# Substitutions in a nanobody against a Jiangella NIPSNAP protein

The target is a NIPSNAP protein from Jiangella, or possibly one domain of it.

Target sequence: MITCVVTYTVDPRKIADFERFAQRWMSLVNEHGGTHHGYFLPSEGASDQALALFSFPSLAAYEEYRALFGVHPDFVAADAIRDESGCVLRYERTFMRPLLP

Starting nanobody, numbered sequentially along the chain: QVQLQESGGGLVQAGGSLRLSCAASGSIADVTLMTWYRQAPGKQREWVATMNNADYIKYASSVEGRFTLSRDNAKNTVYLQMNSLKPEDTAVYYCNLLRSGTEYWGQGTQVTVSS

Here is the predicted structure of the unmutated complex.
Amino acid sequence: MITCVVTYTVDPRKIADFERFAQRWMSLVNEHGGTHHGYFLPSEGASDQALALFSFPSLAAYEEYRALFGVHPDFVAADAIRDESGCVLRYERTFMRPLLP
Amino acid sequence: QVQLQESGGGLVQAGGSLRLSCAASGSIADVTLMTWYRQAPGKQREWVATMNNADYIKYASSVEGRFTLSRDNAKNTVYLQMNSLKPEDTAVYYCNLLRSGTEYWGQGTQVTVSS
């Protein structure tokens, strides 16, 4: 089991677009071999920081999921939300070993 | 407006082959995605295969190894070669093109695979 931690710098004027993007991506991960643990949006503190967590059984499973990017229609539609709105200014992705209860 | 017409469907015995064609009324060179879907009676529409504008192709697991997606830009046509057909492949097959954020759909072509 491996967990992907994605930190985002978002445009605070475009949080509604980011929410639409996030809703689509939660479904995509869950439908394509992963488990999405949710998006965490700005509340108190920095107005432009968001976080997403999702897990795959292995890096190999994650690579199979990644192979759909840019070709599967649902993945292309989800990317279009980000690309057309500009809601994501920057992101970082880190793979971690989960330690859960 | 792009108009799409599927053809090549029909009745075939299990193990047989068919080639579906999707003829577009205009150029497909700038199309972002070229997709085949299928829908059996009383079931949800199912993704079958997609090619993007860089010719990367992905297939649904149920058809991978048996179906081949291709295109001919000079003829503005997308093809689906279907080999080793099974009764569960019986459905109406729909061509879909995504161009400039707009989807275009054909009317569908019936494929019936008998045992």

Every structure and binding verdict here comes from computation rather than experiment.

## Glycine 101 to arginine

The starting nanobody is the first template, the design a variant is built on and compared with. Its Gly101, in CDR3, has no stable target contact. Does substituting arginine gain or lose predicted affinity?

It gains predicted affinity. Arg101 lies against the target's Glu84 and forms a salt bridge, which probably explains the gain. This variant becomes the template.

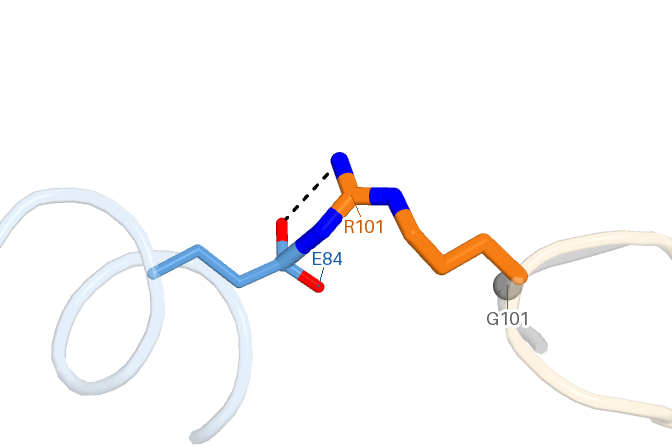
Glycine 101 to arginine beside target Glu84, with the old residue gray, the new one orange and the target blue. Only one of the repeated predictions is pictured each time, with dashes for its possible hydrogen bonds; only those that persist from model to model count as bonds in the text.

## Asparagine 52 to methionine

The binder's Asn52, in CDR2, hydrogen-bonds to the backbone of Gly70 in a target loop. Is the methionine variant expected to bind worse?

Yes, far worse, and no reliable binding pose emerges. Methionine lacks the amide that made this bond, a likely reason. Asn52 stays.

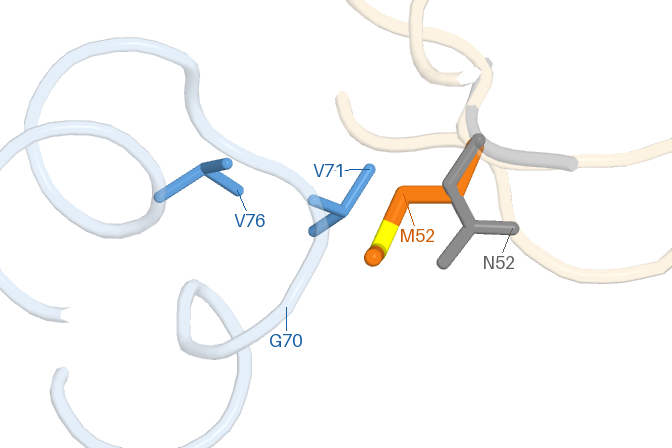
Asparagine 52 to methionine, overlaid on the template's pose, with target Gly70, Val71 and Val76.

## Arginine 101 to tyrosine

The binder's Arg101 pairs with the target's Glu84. Does tyrosine reduce predicted affinity?

Yes, computed affinity falls sharply, and the pose becomes uncertain. Tyrosine cannot form the salt bridge, but neither could glycine, so its rigid bulk may also fit poorly. Arg101 stays.

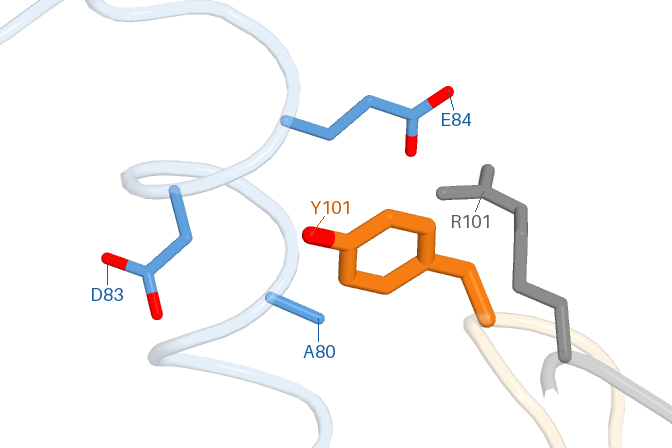
Arginine 101 to tyrosine, with target Ala80, Asp83 and Glu84.

## Asparagine 52 to threonine

The binder's Asn52 bonds to the target's Gly70 backbone. True or false: the threonine variant is predicted to bind less tightly than the template?

True, it is predicted to bind much less tightly, with no dependable pose. Threonine is polar, but its hydroxyl may not reach as far as the amide. Asn52 stays.

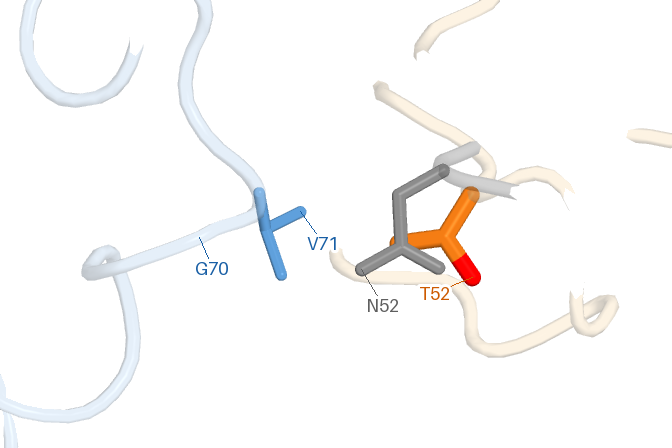
Asparagine 52 to threonine, with target Gly70 and Val71.

## Tyrosine 56 to arginine

The binder's Tyr56, in CDR2, only grazes the target's Val71. Would the arginine variant be expected to bind less well than the template?

No, better binding is predicted. Arg56 rests on Val71 and hydrogen-bonds to the target backbone at Ala67 and Phe69. Its long, donor-rich side chain probably suits the carbonyl oxygens exposed where a helix gives way to a loop. This variant becomes the template.

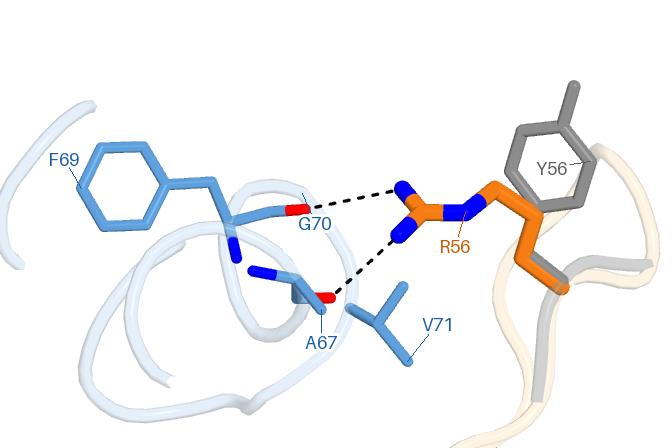
Tyrosine 56 to arginine, with target Ala67, Phe69, Gly70 and Val71.

## Arginine 56 to glutamate

The binder's Arg56 contacts the target's Val71 and bonds to the Ala67 and Phe69 backbone. Does the glutamate variant gain or lose predicted affinity?

It loses predicted affinity. Glu56 merely brushes Val71, and the hydrogen bonds disappear, presumably because a carboxylate cannot donate to carbonyls. Arg56 stays.

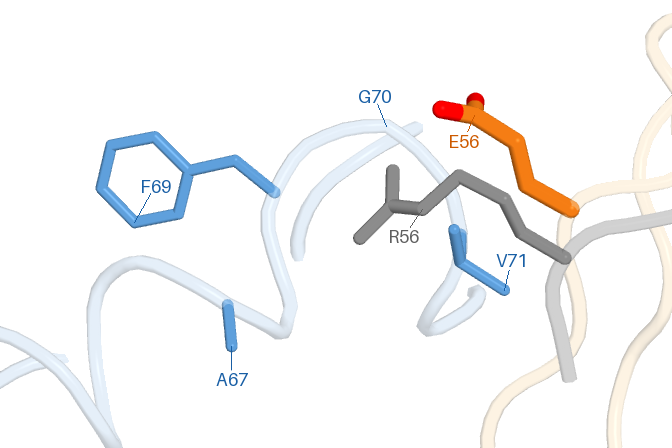
Arginine 56 to glutamate, with target Ala67, Phe69, Gly70 and Val71.

## Threonine 32 to arginine

The binder's Thr32, in CDR1, makes no lasting target contact. Is the arginine variant expected to bind worse?

No, about equally. Arg32 skims the target's Val76, and the binder's Leu33 picks up contact with target Val71. The new charge finds no partner, which may be why little changes. The template keeps Thr32.

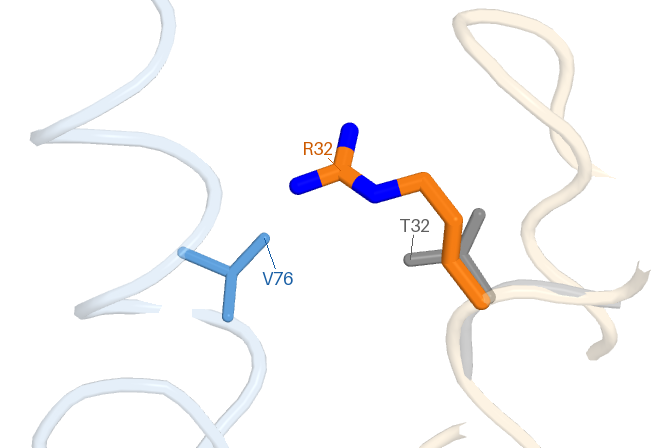
Threonine 32 to arginine, with target Val76.

## Lysine 58 to arginine

The binder's Lys58, in CDR2, lies across the target's Ala67, Leu68 and Val71. Does arginine reduce predicted affinity?

No, modelled affinity seems steady. Arg58 touches Ala67 and Val71 and bonds to the Ala67 backbone, while the binder's Arg56 loses its own bond there. The binder's Thr35 also meets target Pro73. The gains and losses appear to cancel, and Lys58 stays.

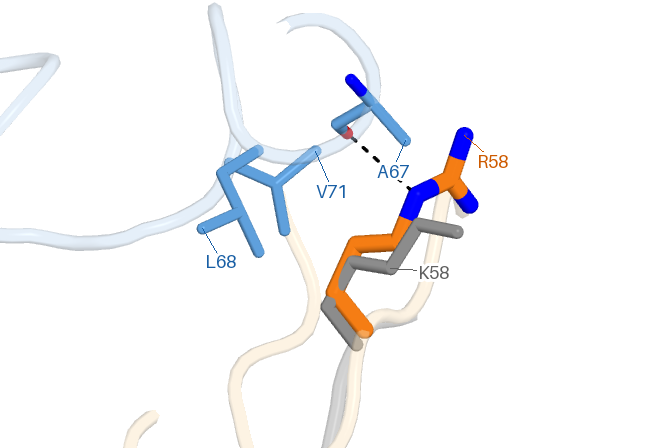
Lysine 58 to arginine, with target Ala67, Leu68 and Val71.

## Asparagine 52 to serine

The binder's Asn52 hydrogen-bonds to the target's Gly70. True or false: the serine variant is predicted to bind less tightly than the template?

True, by a wide margin. Ser52 hardly reaches Gly70 and makes no bond, probably because it is too short. Asn52 stays.

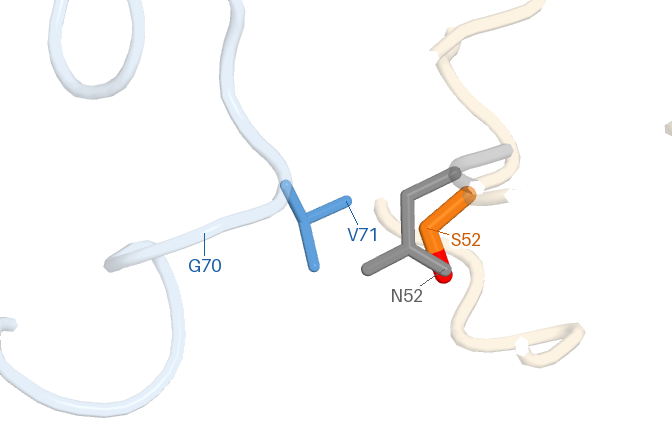
Asparagine 52 to serine, with target Gly70 and Val71.

## Asparagine 52 to isoleucine

The template's Asn52 holds the target backbone at Gly70. Would the isoleucine variant be expected to bind less well than the template?

Yes, far weaker binding is predicted, with no convincing pose. Isoleucine is similar in size but nonpolar, suggesting that the site needs the amide's reach and polarity together. Asn52 stays.

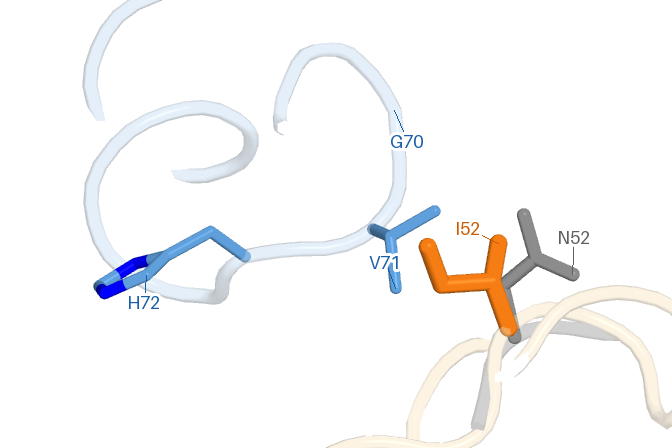
Asparagine 52 to isoleucine, overlaid on the template's pose, with target Gly70, Val71 and His72.

## Lysine 58 to aspartate

The binder's Lys58 covers the target's Ala67, Leu68 and Val71. Does the aspartate variant gain or lose predicted affinity?

It loses a great deal, and no trustworthy pose remains. Aspartate shortens the side chain and reverses its charge, and either could be responsible. Lys58 stays.

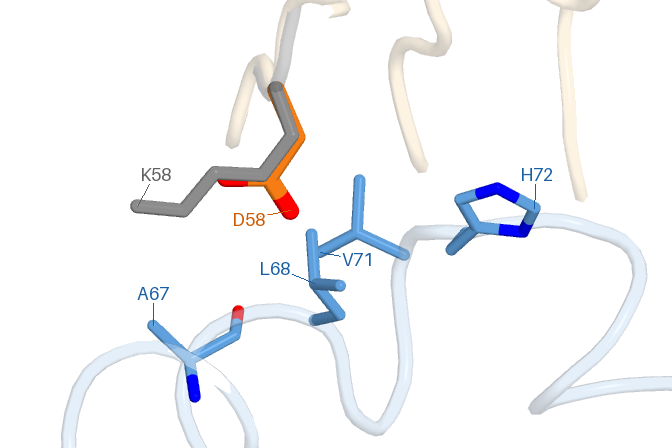
Lysine 58 to aspartate, overlaid on the template's pose, with target Ala67, Leu68, Val71 and His72.

## Lysine 58 to methionine

The binder's Lys58 touches the target's Ala67, Leu68 and Val71, all nonpolar. Is the methionine variant expected to bind worse?

Yes, much worse. Met58 keeps Leu68 and Val71 but loses Ala67. Since methionine resembles an uncharged lysine, the positive tip probably matters, perhaps by favoring the carbonyl-rich end of the target helix. Lys58 stays.

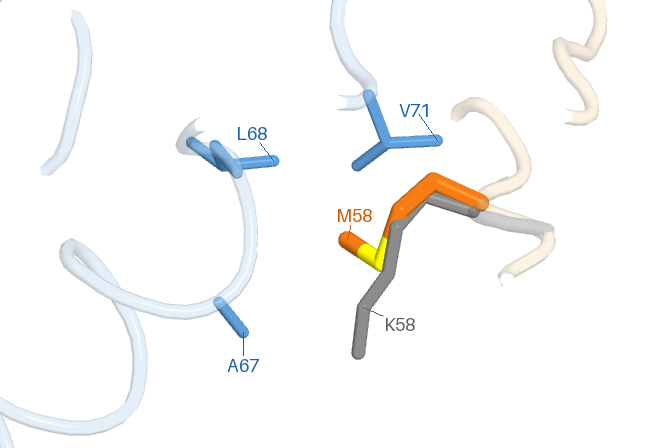
Lysine 58 to methionine, with target Ala67, Leu68 and Val71.

## Leucine 98 to tyrosine

The binder's Leu98, in CDR3, makes only glancing contact with the target's Val76. Does tyrosine reduce predicted affinity?

Yes, computed affinity drops steeply, and the pose is unreliable. The ring may crowd the interface, though the contacts do not establish this. Leu98 stays.

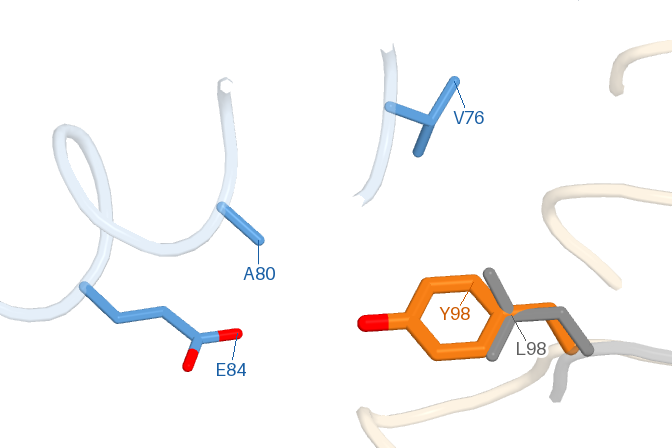
Leucine 98 to tyrosine, with target Val76, Ala80 and Glu84.

## Leucine 98 to lysine

The binder's Leu98 just reaches the target's Val76. True or false: the lysine variant is predicted to bind less tightly than the template?

True, it is expected to bind far less tightly. Lys98 has no persistent target contact. Losing so light a touch hardly explains the drop, so leucine may help shape the binder's own surface. Leu98 stays.

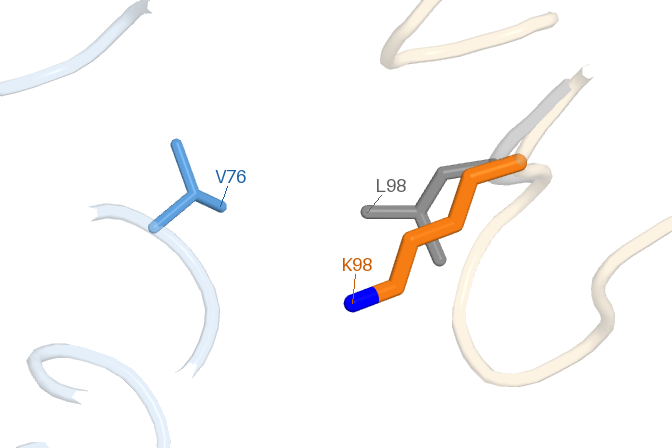
Leucine 98 to lysine, with target Val76.

## Leucine 33 to glycine

The binder's Leu33, in CDR1, sits against the target's Pro73 and Val76. Would the glycine variant be expected to bind less well than the template?

Yes, weaker binding is predicted. The pose shifts, and Gly33 only brushes target Val71. The binder's Thr35 and Tyr37 replace its Trp47 and Thr50 against target Pro73. Tyr37 also bonds to target Asp74, while the binder's Asn52 loses its bond to target Gly70. Leucine's nonpolar bulk seems to hold the binder in register, and Leu33 stays.

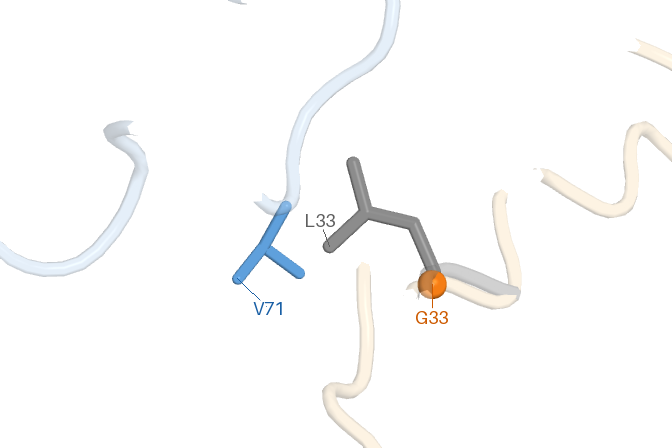
Leucine 33 to glycine, with the template overlaid on the new pose, beside target Val71.

## Threonine 50 to serine

The binder's Thr50, in CDR2, presses against the target's Val71 and Pro73. Does the serine variant gain or lose predicted affinity?

It gains predicted affinity. Ser50 hydrogen-bonds to the Val71 backbone. The binder's Leu33 now contacts Val71, and its Thr35 and Tyr37 meet Pro73. Removing a methyl group probably lets the target loop settle closer. This variant becomes the template.

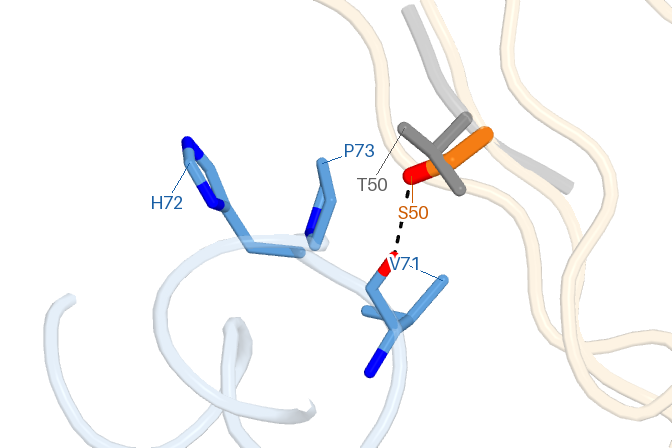
Threonine 50 to serine, with target Val71, His72 and Pro73.

## Lysine 58 to phenylalanine

The binder's Lys58 spans the target's Ala67, Leu68 and Val71. Is the phenylalanine variant expected to bind worse?

Yes, far worse. Like methionine, Phe58 touches Leu68 and Val71 but misses Ala67, again suggesting that nonpolar contact cannot replace a long, positive side chain. Lys58 stays.

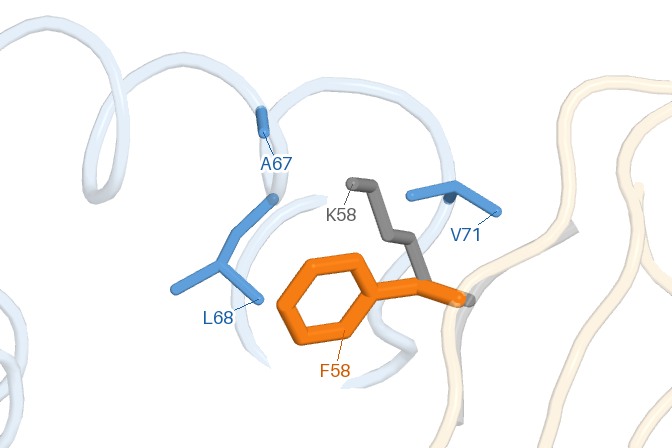
Lysine 58 to phenylalanine, with target Ala67, Leu68 and Val71.

## Serine 50 to tyrosine

The binder's Ser50 bonds to the target's Val71 backbone. Does tyrosine reduce predicted affinity?

Yes, modelled affinity decreases greatly, with no credible pose. A site that prefers serine to threonine probably has no room for a ring. Ser50 stays.

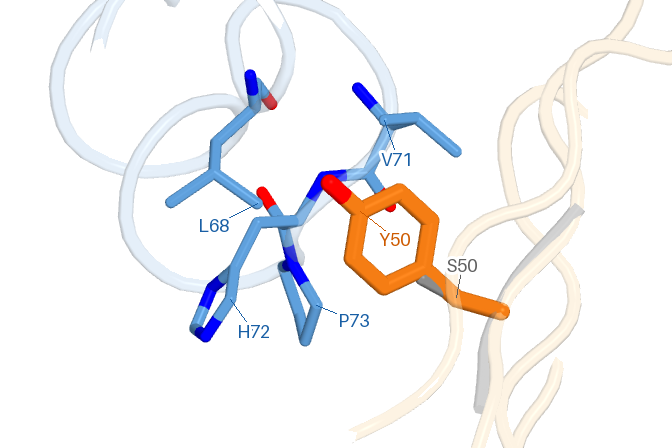
Serine 50 to tyrosine, overlaid on the template's pose, with target Leu68, Val71, His72 and Pro73.

## Leucine 33 to proline

The binder's Leu33 contacts the target's Val71, Pro73 and Val76. True or false: the proline variant is predicted to bind less tightly than the template?

True, it is predicted to bind much less tightly, and no clear pose emerges. Proline lacks leucine's reach and may also distort CDR1. Leu33 stays.

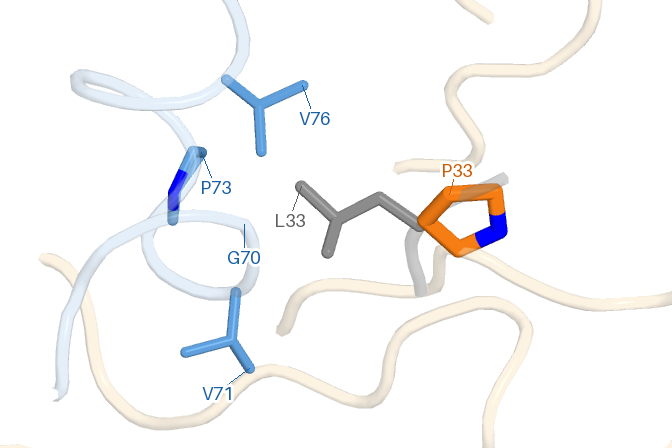
Leucine 33 to proline, overlaid on the template's pose, with target Gly70, Val71, Pro73 and Val76.

## The final design

The best design carries glycine 101 to arginine, tyrosine 56 to arginine and threonine 50 to serine. It is predicted to bind far better than the starting nanobody, with moderate confidence in the modelled interface.

Final sequence: QVQLQESGGGLVQAGGSLRLSCAASGSIADVTLMTWYRQAPGKQREWVASMNNADRIKYASSVEGRFTLSRDNAKNTVYLQMNSLKPEDTAVYYCNLLRSRTEYWGQGTQVTVSS

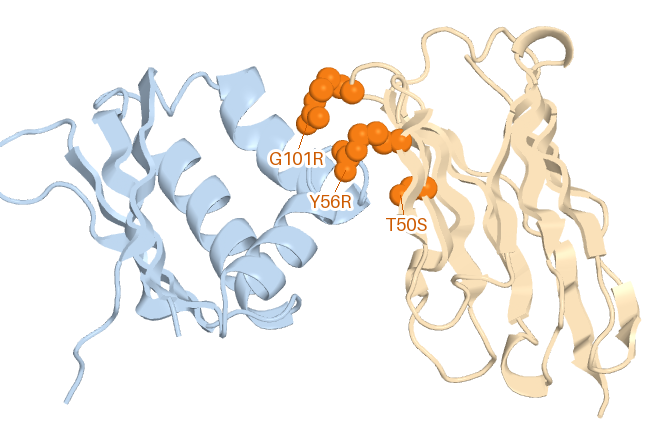
The final complex, with the target pale blue, the binder pale orange and the substituted side chains as orange spheres.

## What this target wants from a binder

The predictions favor a binder that hydrogen-bonds to the target backbone between Ala67 and Val71. On the binder, that means a small serine at 50, asparagine at 52 and arginine at 56, with a long, positive lysine or arginine at 58. At 101, they favor arginine paired with the target's Glu84.

The target's Val71, Pro73 and Val76 offer a nonpolar surface that suits the binder's Leu33. Binder residues Thr35, Tyr37 and Trp47 also surround Pro73, although none is varied here. Leucine is favored at binder position 98 despite its slight contact, while arginine at 32 brings no clear benefit.

The predictions argue against every tested replacement for Asn52, acidic residues at 56 or 58, and nonpolar residues at 58. They also disfavor tyrosine at 50, 98 or 101, lysine at 98, and glycine or proline at 33.